Designing a nanobody against the G protein subunit GPA-13

How does a binder grip a surface where charged and nonpolar side chains lie close together? Nonpolar groups gain from being covered, provided the shapes fit. Charged groups are comfortable in water, and covering them is costly unless they receive a suitable partner. A binder has to settle both accounts with the same few loops.

Our target is the guanine nucleotide-binding protein alpha-13 subunit (gpa-13) of Caenorhabditis briggsae, and our binder is a 127-residue nanobody with binding loops CDR1, CDR2 and CDR3. Every structure here is predicted, and every verdict on binding is computed from those structures rather than measured.

Target sequence: GCNSSSLNKLQVPEVRASRSNTPASQKSSDQSYSHIRLLLLGSAESGKTTVLEQVRLLYKQHFTESEYFHRRAFIYHNIFKCIKSLCRAMKMSDIGFADPINMGRSQSIIADEENHYGIFSKELAEKIKCIWADKSMQSLYARRSQFNLNDSAAYFLNNLDKINTLDYKPSDRDLIMAYVPTCGVQNVIFTASNQSFQLFDIGGQKIDRRKWATQYEGIDAIFFCLAISEYDQKMNEDMVTNRLDDALKLLETISEEPMFATTPIYLFLNEIDVFCEKLDVIPLSNYRKDFPGGDQDDALDFMENLAVAALGKRDKSLYRVYRCIAIDTQMMAELLSTVFKDIMKRKR

Starting nanobody: EVQLVESGGGLVQPGGSLRLSCAASGFTFSSYAMAWYRQAPGKGRELVAGISSGGSTSYADSVKGRFTISRDNAKNTLYLQMNSLRPEDTAVYYCARAPSGSSRTAFKLSGTSYDYWGQGTLVTVSS

Folding the sequences together gives this model.
């Protein structure tokens, strides 16, 4: 489960006795001005937690053995939840498995109500492997926009034999690809270019804007993650609301928030690789009637323009836009270095 | 480690053709805009051609209609097909990668610094 107090203790910054960076605000007693304070925002599944994990990895925030066990447990859980969702989707679509034996395996998976935080039994692992390898399942997976699957589904399912061993230790890539729920406010203190930073990630999937005014005073910059590949996806909460539209509305709200009026926004247009692959099979024009058509570059430009439009009247000096793949550690290393240097220049 | 390795240079007569290749490794090739630059003896480097991650191309006026830039994302390879070569095309040709986050518009604005460069391949156009 989640333990926000444990994570907060590991990441609680040095407290400085200085006034808030917001001139008119009353300062809390825990203000530390030696850290450049960054707020990480975005819709659930936007890649914002992946950005946090990249910071931990790249700036040498070591994982404890306990943290490795915790993340490994969620990898098993995520694999099981993903295959279960696919089995349910197969049943709902009335699509028959190519191998009829997989029907019984699928029914067994759907009926299994365990969370599966540990290594799979030999029997369960075999069921998962056989179902995943089924040609009808693979055809269904190719149309995955209808199922709101975790981005890591194929990655972990394709590697099940390596993962389902007693001596499995997650690789750096496994840690980046894994979805682990965040409870409470999580933050990371790190040093880049001899400057101390503190990056806050708000846990949970429901953001209470009333808490921002009292908890996030003195934020020097906002990192906003927008998964542009989600133009064809519905919100899990109602299965009606478009995920991209919801994310753009959140961005608009953040951009218009008075407490952030002078706070630079660093906008990460995430999942450009998935977006470009998706364009070949799911035309953007089916979901965005305002898209005039064109090649992948035209579509990327269009998505960037949508995001910039959501910033409204925000001055151009108060935002930066980056196209990224948050799970690509080399790209993120280069990008974050550029971003931190830009932030430091603003503070000088 | 990001690496860009050019090949295909050589000696060719005026009017001839050459095809340059640039093998890329250490990064997700398909996600980056790429360019060819050249540097003639005693001169600065100049842009020859660029190609976006999505395949849109741009050319210097001096090579339009004679050179074609292309990419094969499956092979992580950038190409420059050079036709109707002239003595003034003699130069060392460099493969370059645009920084992460570059848009199609940013690529066309010449102020964008390229962050990784190959070692270069010499093209000599002489009778």

Residues are numbered sequentially along each chain, with no antibody numbering scheme. Each variant is made from the best design so far, called the baseline, and compared with it. The first baseline is the starting nanobody, which cannot be placed on the target with confidence.

1. Is predicted binding gained or reduced with K108E+T112Y? Result: Neither; it is just as poor. Both changes lie in the binder's CDR3, one reversing a charge and the other replacing a small polar side chain with an aromatic ring. No reliable binding arrangement emerges, so we have no contacts to interpret, and neither change is kept.

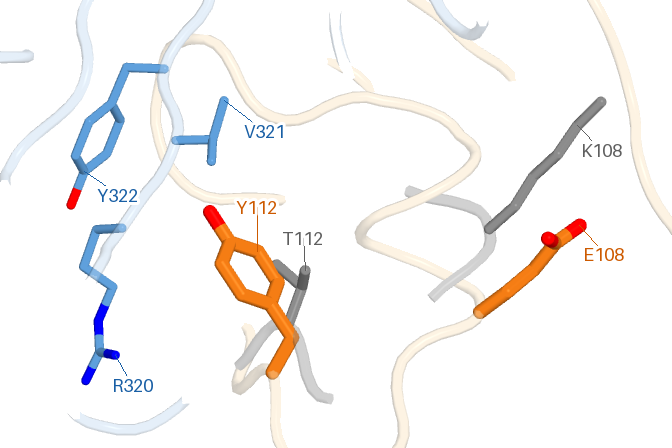
T112Y and K108E near target Arg320, Val321 and Tyr322, with the old binder laid onto the new pose, old side chains in gray, new ones in orange and target residues in blue. Only one of the repeated predictions is pictured each time, with dashes for its possible hydrogen bonds; the discussion ignores those that don't recur across predictions.

2. Is the S103T+K108Q variant a stronger predicted binder than the baseline? Result: No, it is about equivalent. Threonine adds a methyl group at CDR3 position 103, while glutamine removes the positive charge at 108. The nanobody's placement remains uncertain, and the baseline stands.

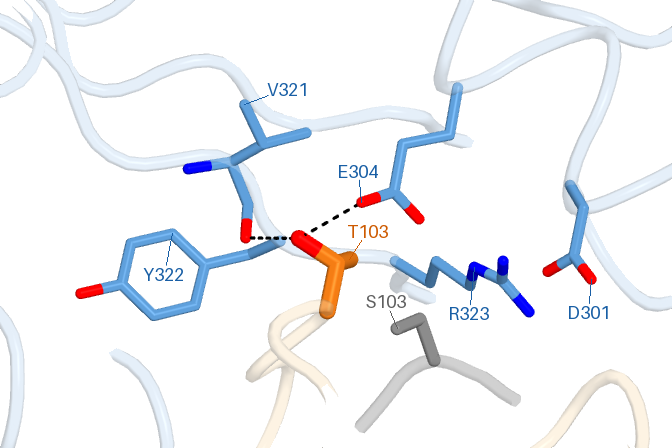
S103T with target Asp301, Glu304, Val321, Tyr322 and Arg323.

3. Would leaving S103K+K108E out of the panel mean missing a better binder? Result: No, it is predicted to bind as poorly as the baseline. In effect, this pair moves a lysine along CDR3 and leaves an acid in its old place. Rearranging the charges yields no trustworthy interface, so we keep the starting sequence.

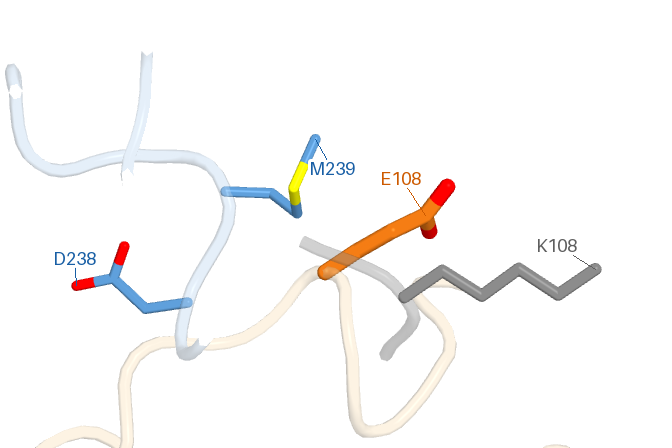
K108E near target Asp238 and Met239, with the old binder superimposed on the new pose.

4. What is the verdict on Y32W+R104H? Result: Neutral; predicted binding stays poor. The binder gains a larger ring in CDR1 and exchanges a CDR3 arginine for a shorter, mostly uncharged histidine. Without a dependable pose, we learn little about what either position prefers. Both changes are set aside.

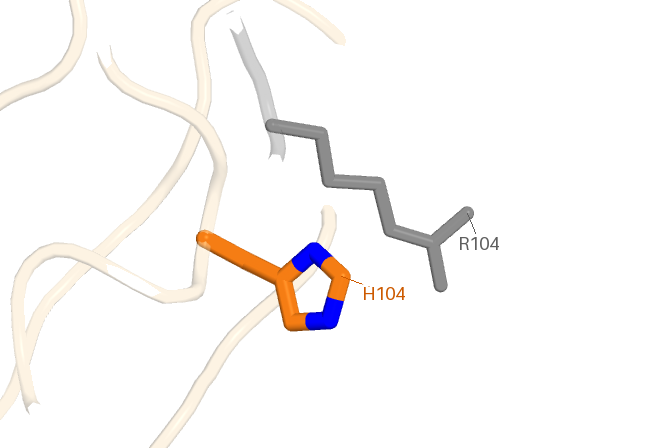
R104H, with the old binder overlaid on the new pose and no target residue close enough to draw.

5. Does Y32F+S103W raise or lower predicted binding? Result: Neither; it remains equally poor. Binder position 32 loses its hydroxyl, and position 103 acquires a bulky indole. Added nonpolar surface generally helps only when it meets a matching surface, and the model finds no convincing fit. The baseline is unchanged.

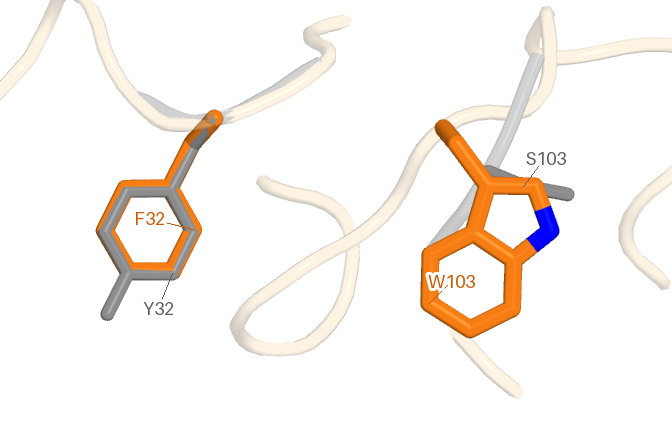
Y32F and S103W, with the old binder laid onto the new pose and no target residue within drawing range.

6. Is the S31Y+K108E variant expected to bind more strongly than the baseline? Result: Yes, far more strongly in the prediction. We now have an interface to read. In CDR1, Tyr31 rests against target Asp273, Ile325 and Met331, whereas the binder's Glu108 makes no consistent contact. A ring covering isoleucine and methionine is a plausible anchor, and K108E brings no gain with its partners in variants 1 and 3. Still, the two changes arrive together, so we cannot credit either alone. Both enter the baseline.

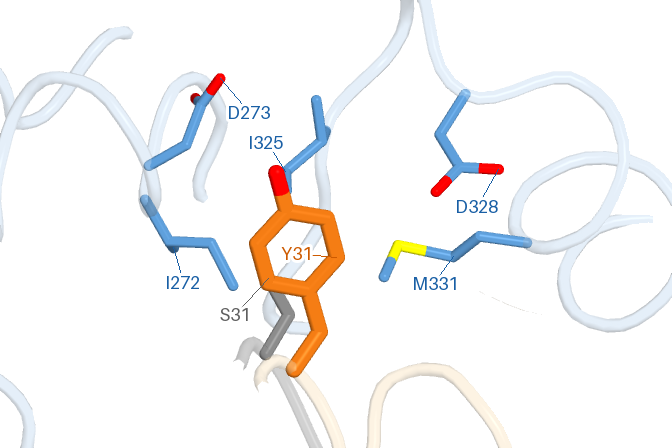
S31Y among target Ile272, Asp273, Ile325, Asp328 and Met331.

7. Would leaving Y31S+S56R out of the panel mean missing a better binder? Result: Yes, keep it; predicted binding is far better. In CDR2, the old Ser56 offers a hydrogen bond to target Asp297. Arg56 forms salt bridges with target Asp295, Asp297, Asp298 and Asp301, and also engages Asp297 through packing and a backbone hydrogen bond. Its long reach and broad, positively charged tip suit such a cluster of acids. Meanwhile, the restored Ser31 only grazes target Ile272, Ile325 and Met331, and binder Thr28 gains a hydrogen bond to target Asp328. The likely reading is that charge pairing outweighs the lost ring packing. The baseline is now the starting sequence with S56R+K108E.

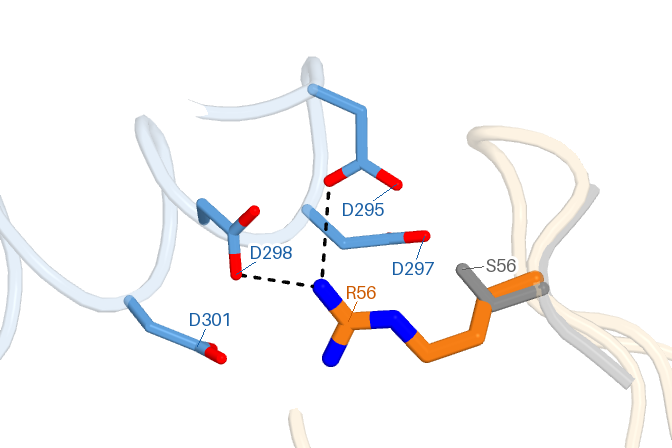
S56R with target Asp295, Asp297, Asp298 and Asp301.

8. What is the verdict on S53W+R97Y? Result: Unfavourable, with far weaker predicted binding. In the baseline, Ser53 of CDR2 lightly brushes target Asp297 and Leu300, and Arg97 of CDR3 forms a salt bridge with target Glu334. After the changes, the nanobody can no longer be placed reliably. Tryptophan may be too large for its space, tyrosine cannot replace the positive charge, and either problem or both could be responsible. We keep Ser53 and Arg97.

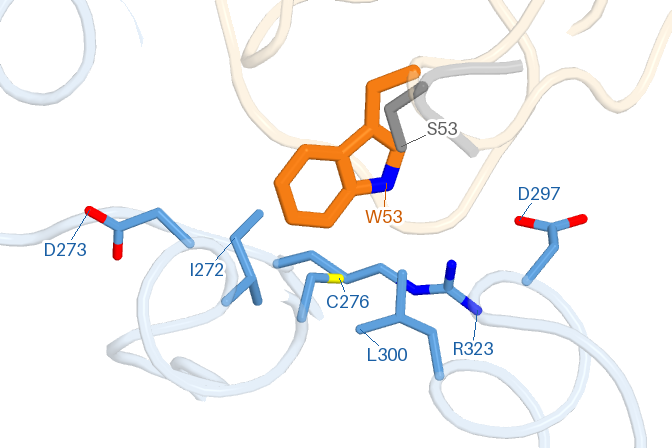
S53W with target Ile272, Asp273, Cys276, Asp297, Leu300 and Arg323.

9. Is predicted binding gained or reduced with S31R+R56S? Result: Greatly reduced. The binder's net charge is the same, but an arginine has moved from CDR2 to CDR1. The salt bridges from position 56 to the target's aspartates vanish, the nanobody sits differently, and neither Arg31 nor Ser56 holds a lasting contact. This suggests that where a charge sits matters more than simply having it. The variant is discarded.

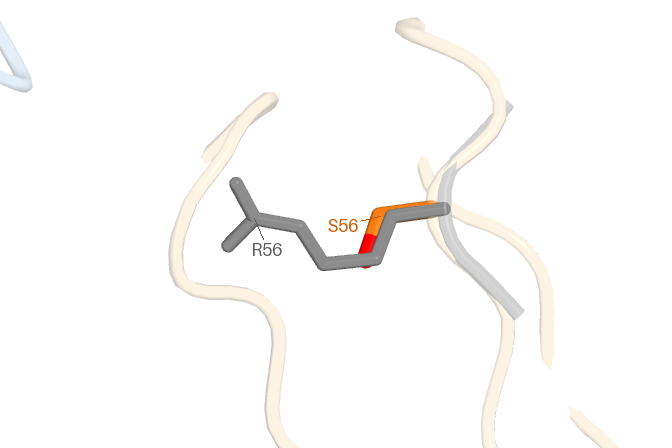
R56S, with the old binder superimposed on the new pose and no target residue near enough to show.

10. Is the S31Y+P87A variant a stronger predicted binder than the baseline? Result: No, it is roughly equivalent. Tyr31 replaces serine's glancing contacts with packing against target Asp273 and Ile325, but binder Thr28 loses its hydrogen bond to target Asp328, and the two effects may cancel. Framework position 87 has no stable contact as proline or alanine. Notice what this implies for variant 7: if tyrosine and serine at 31 are nearly interchangeable, Arg56 is the probable source of that gain. Neither change is carried forward.

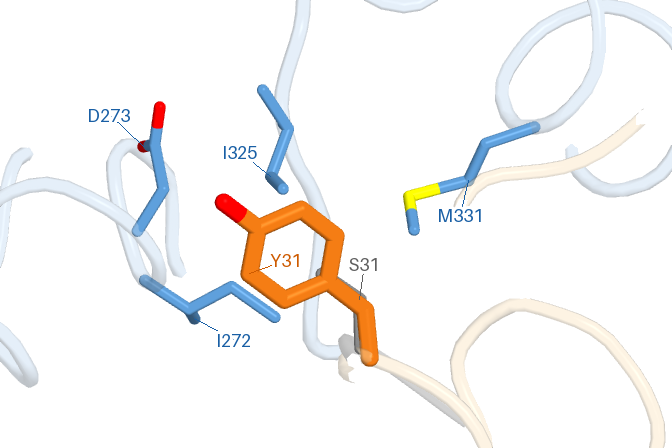
S31Y beside target Ile272, Asp273, Ile325 and Met331.

11. Would leaving S31Y+R56K+S100T out of the panel mean missing a better binder? Result: No, drop it; predicted binding declines. Lys56 keeps salt bridges to target Asp295 and Asp298 and still leans on Asp297, but lacks arginine's bridges to Asp297 and Asp301 and its backbone hydrogen bond. Tyr31 lies against target Ile272, Asp273 and Ile325. In CDR3, Thr100 preserves serine's hydrogen bond to target Glu334 and adds packing with Met331, Glu334 and Leu335. Other contacts shift too. Binder Ser103 trades its hydrogen bond to target Glu304 and its packing against Arg323 for a hydrogen bond to Arg323. Binder Gly54 gains a backbone hydrogen bond to target Asp297, and binder Arg104 meets target Gln296. Lysine's narrower hold on the acids may explain the decline, though simultaneous changes leave the cause open. The baseline stays.

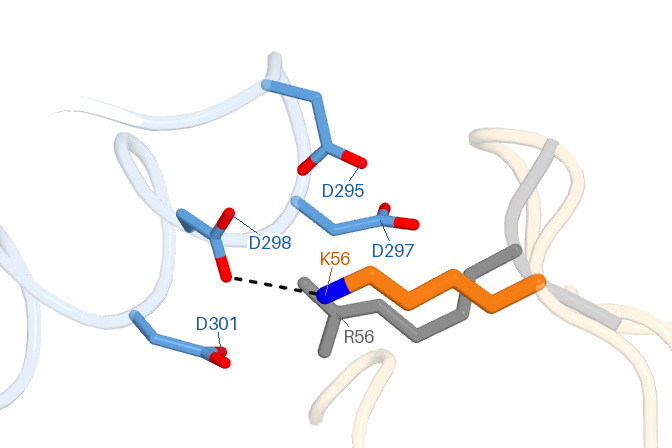
R56K with target Asp295, Asp297, Asp298 and Asp301.

12. What is the verdict on S30K+S31W+R104K? Result: Favourable; predicted binding improves slightly. Where Ser31 hardly reaches the target, Trp31 spreads across target Ile272, Asp273, Cys276 and Ile325, and the hydrogen bond from binder Thr28 survives. Its CDR1 neighbour Lys30, like the serine before it, finds no regular partner. Lys104 makes faint contact with target Asp301, Glu304 and Arg323, where the baseline's Arg104 holds none steadily. The indole's broader packing is an attractive explanation, but the lysines may contribute. All three changes join the baseline.

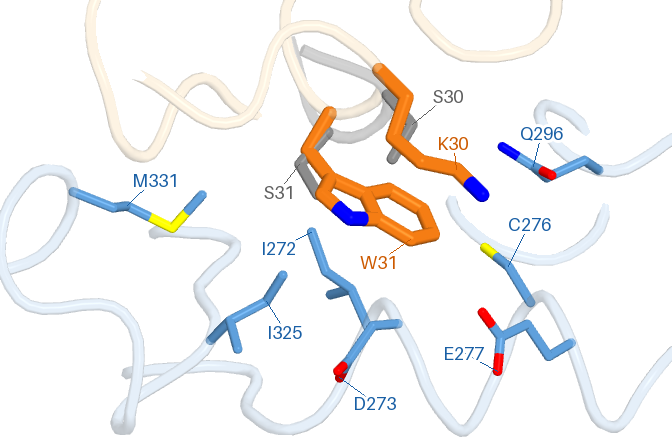
S31W and S30K with target Ile272, Asp273, Cys276, Glu277, Gln296, Ile325 and Met331.

13. Does K30S+R56S+K104R raise or lower predicted binding? Result: It lowers it sharply. In this baseline, Arg56 forms salt bridges with target Asp295, Asp297 and Asp298. Ser56 still makes hydrogen bonds to Asp295 and Asp297, but supplies no countercharge. Binder position 30 remains without a partner, and position 104 loses only its faint contacts. Losing Arg56 is therefore the likeliest cause, in agreement with variant 9, although neither variant tests it alone. None of these reversions is kept.

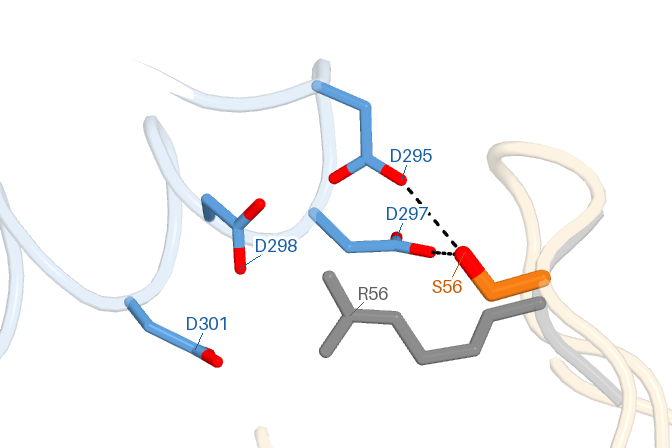
R56S beside target Asp295, Asp297, Asp298 and Asp301.

14. Is the K104Q variant a stronger predicted binder than the baseline? Result: No, it is predicted to be weaker. In place of lysine's light touch on target Asp301, Glu304 and Arg323, Gln104 settles against Asp297 and Arg323. Binder Gly54 also gains a backbone hydrogen bond to target Asp297, and binder Thr105 packs against target Asp301. These added contacts do not explain a decline. Perhaps a positive charge near the target's acids helps even without a close salt bridge. We retain Lys104.

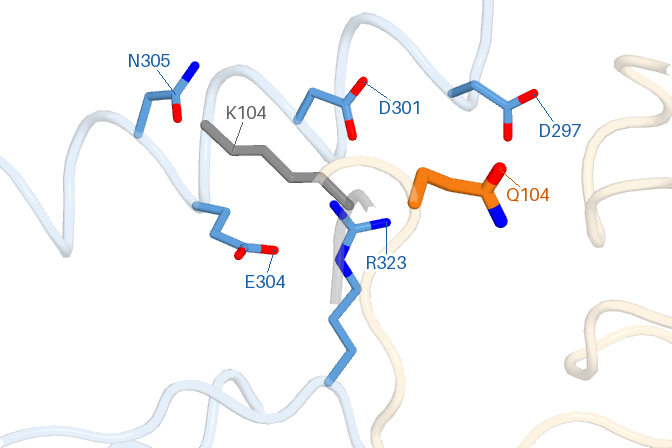
K104Q with target Asp297, Asp301, Glu304, Asn305 and Arg323.

The best design overall is variant 12, which differs from the start by S30K+S31W+S56R+R104K+K108E. It is predicted to bind far better than the starting nanobody, and its interface is modelled with confidence.

Final nanobody: EVQLVESGGGLVQPGGSLRLSCAASGFTFKWYAMAWYRQAPGKGRELVAGISSGGRTSYADSVKGRFTISRDNAKNTLYLQMNSLRPEDTAVYYCARAPSGSSKTAFELSGTSYDYWGQGTLVTVSS

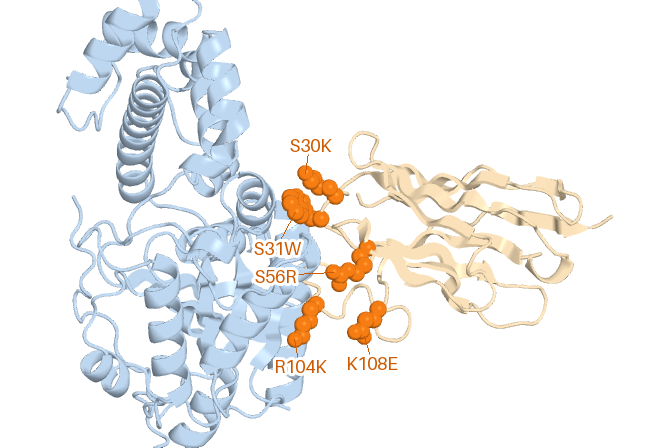
The whole final complex, with the target in pale blue, the binder in pale orange and side chains that differ from the start as orange spheres.

So what does this target want from a binder? Above all, the predictions favour arginine at binder position 56, facing target Asp295, Asp297 and Asp298, with binder Ser52 adding a hydrogen bond to Asp297. Position 31 is more tolerant: serine and tyrosine both serve, and the best design uses tryptophan to cover the target patch around Ile272, Cys276 and Ile325. Nearby, binder Thr28 offers a hydrogen bond to target Asp328, while binder Tyr32 and Val2 rest on target Met331 and Gln330, respectively.

In CDR3, the favoured design meets target Glu334 with a salt bridge from Arg97 and a hydrogen bond from Ser100, which also lies against target Met331 and Leu335. Binder Gly101 pairs backbone to backbone with target Arg323, and lysine is preferred to glutamine at 104. Binder Asp115 sits close to the like charge of target Glu334, a possible liability that remains untested. The binder's Lys30 and Glu108 are carried along with no demonstrated role of their own.

The predictions argue against variants that give up Arg56, even for lysine, against neutralising position 104 with glutamine, and against combining bulk at 53 with the loss of Arg97. On this largely acidic site, they favour well-placed positive charge over simply adding contacts.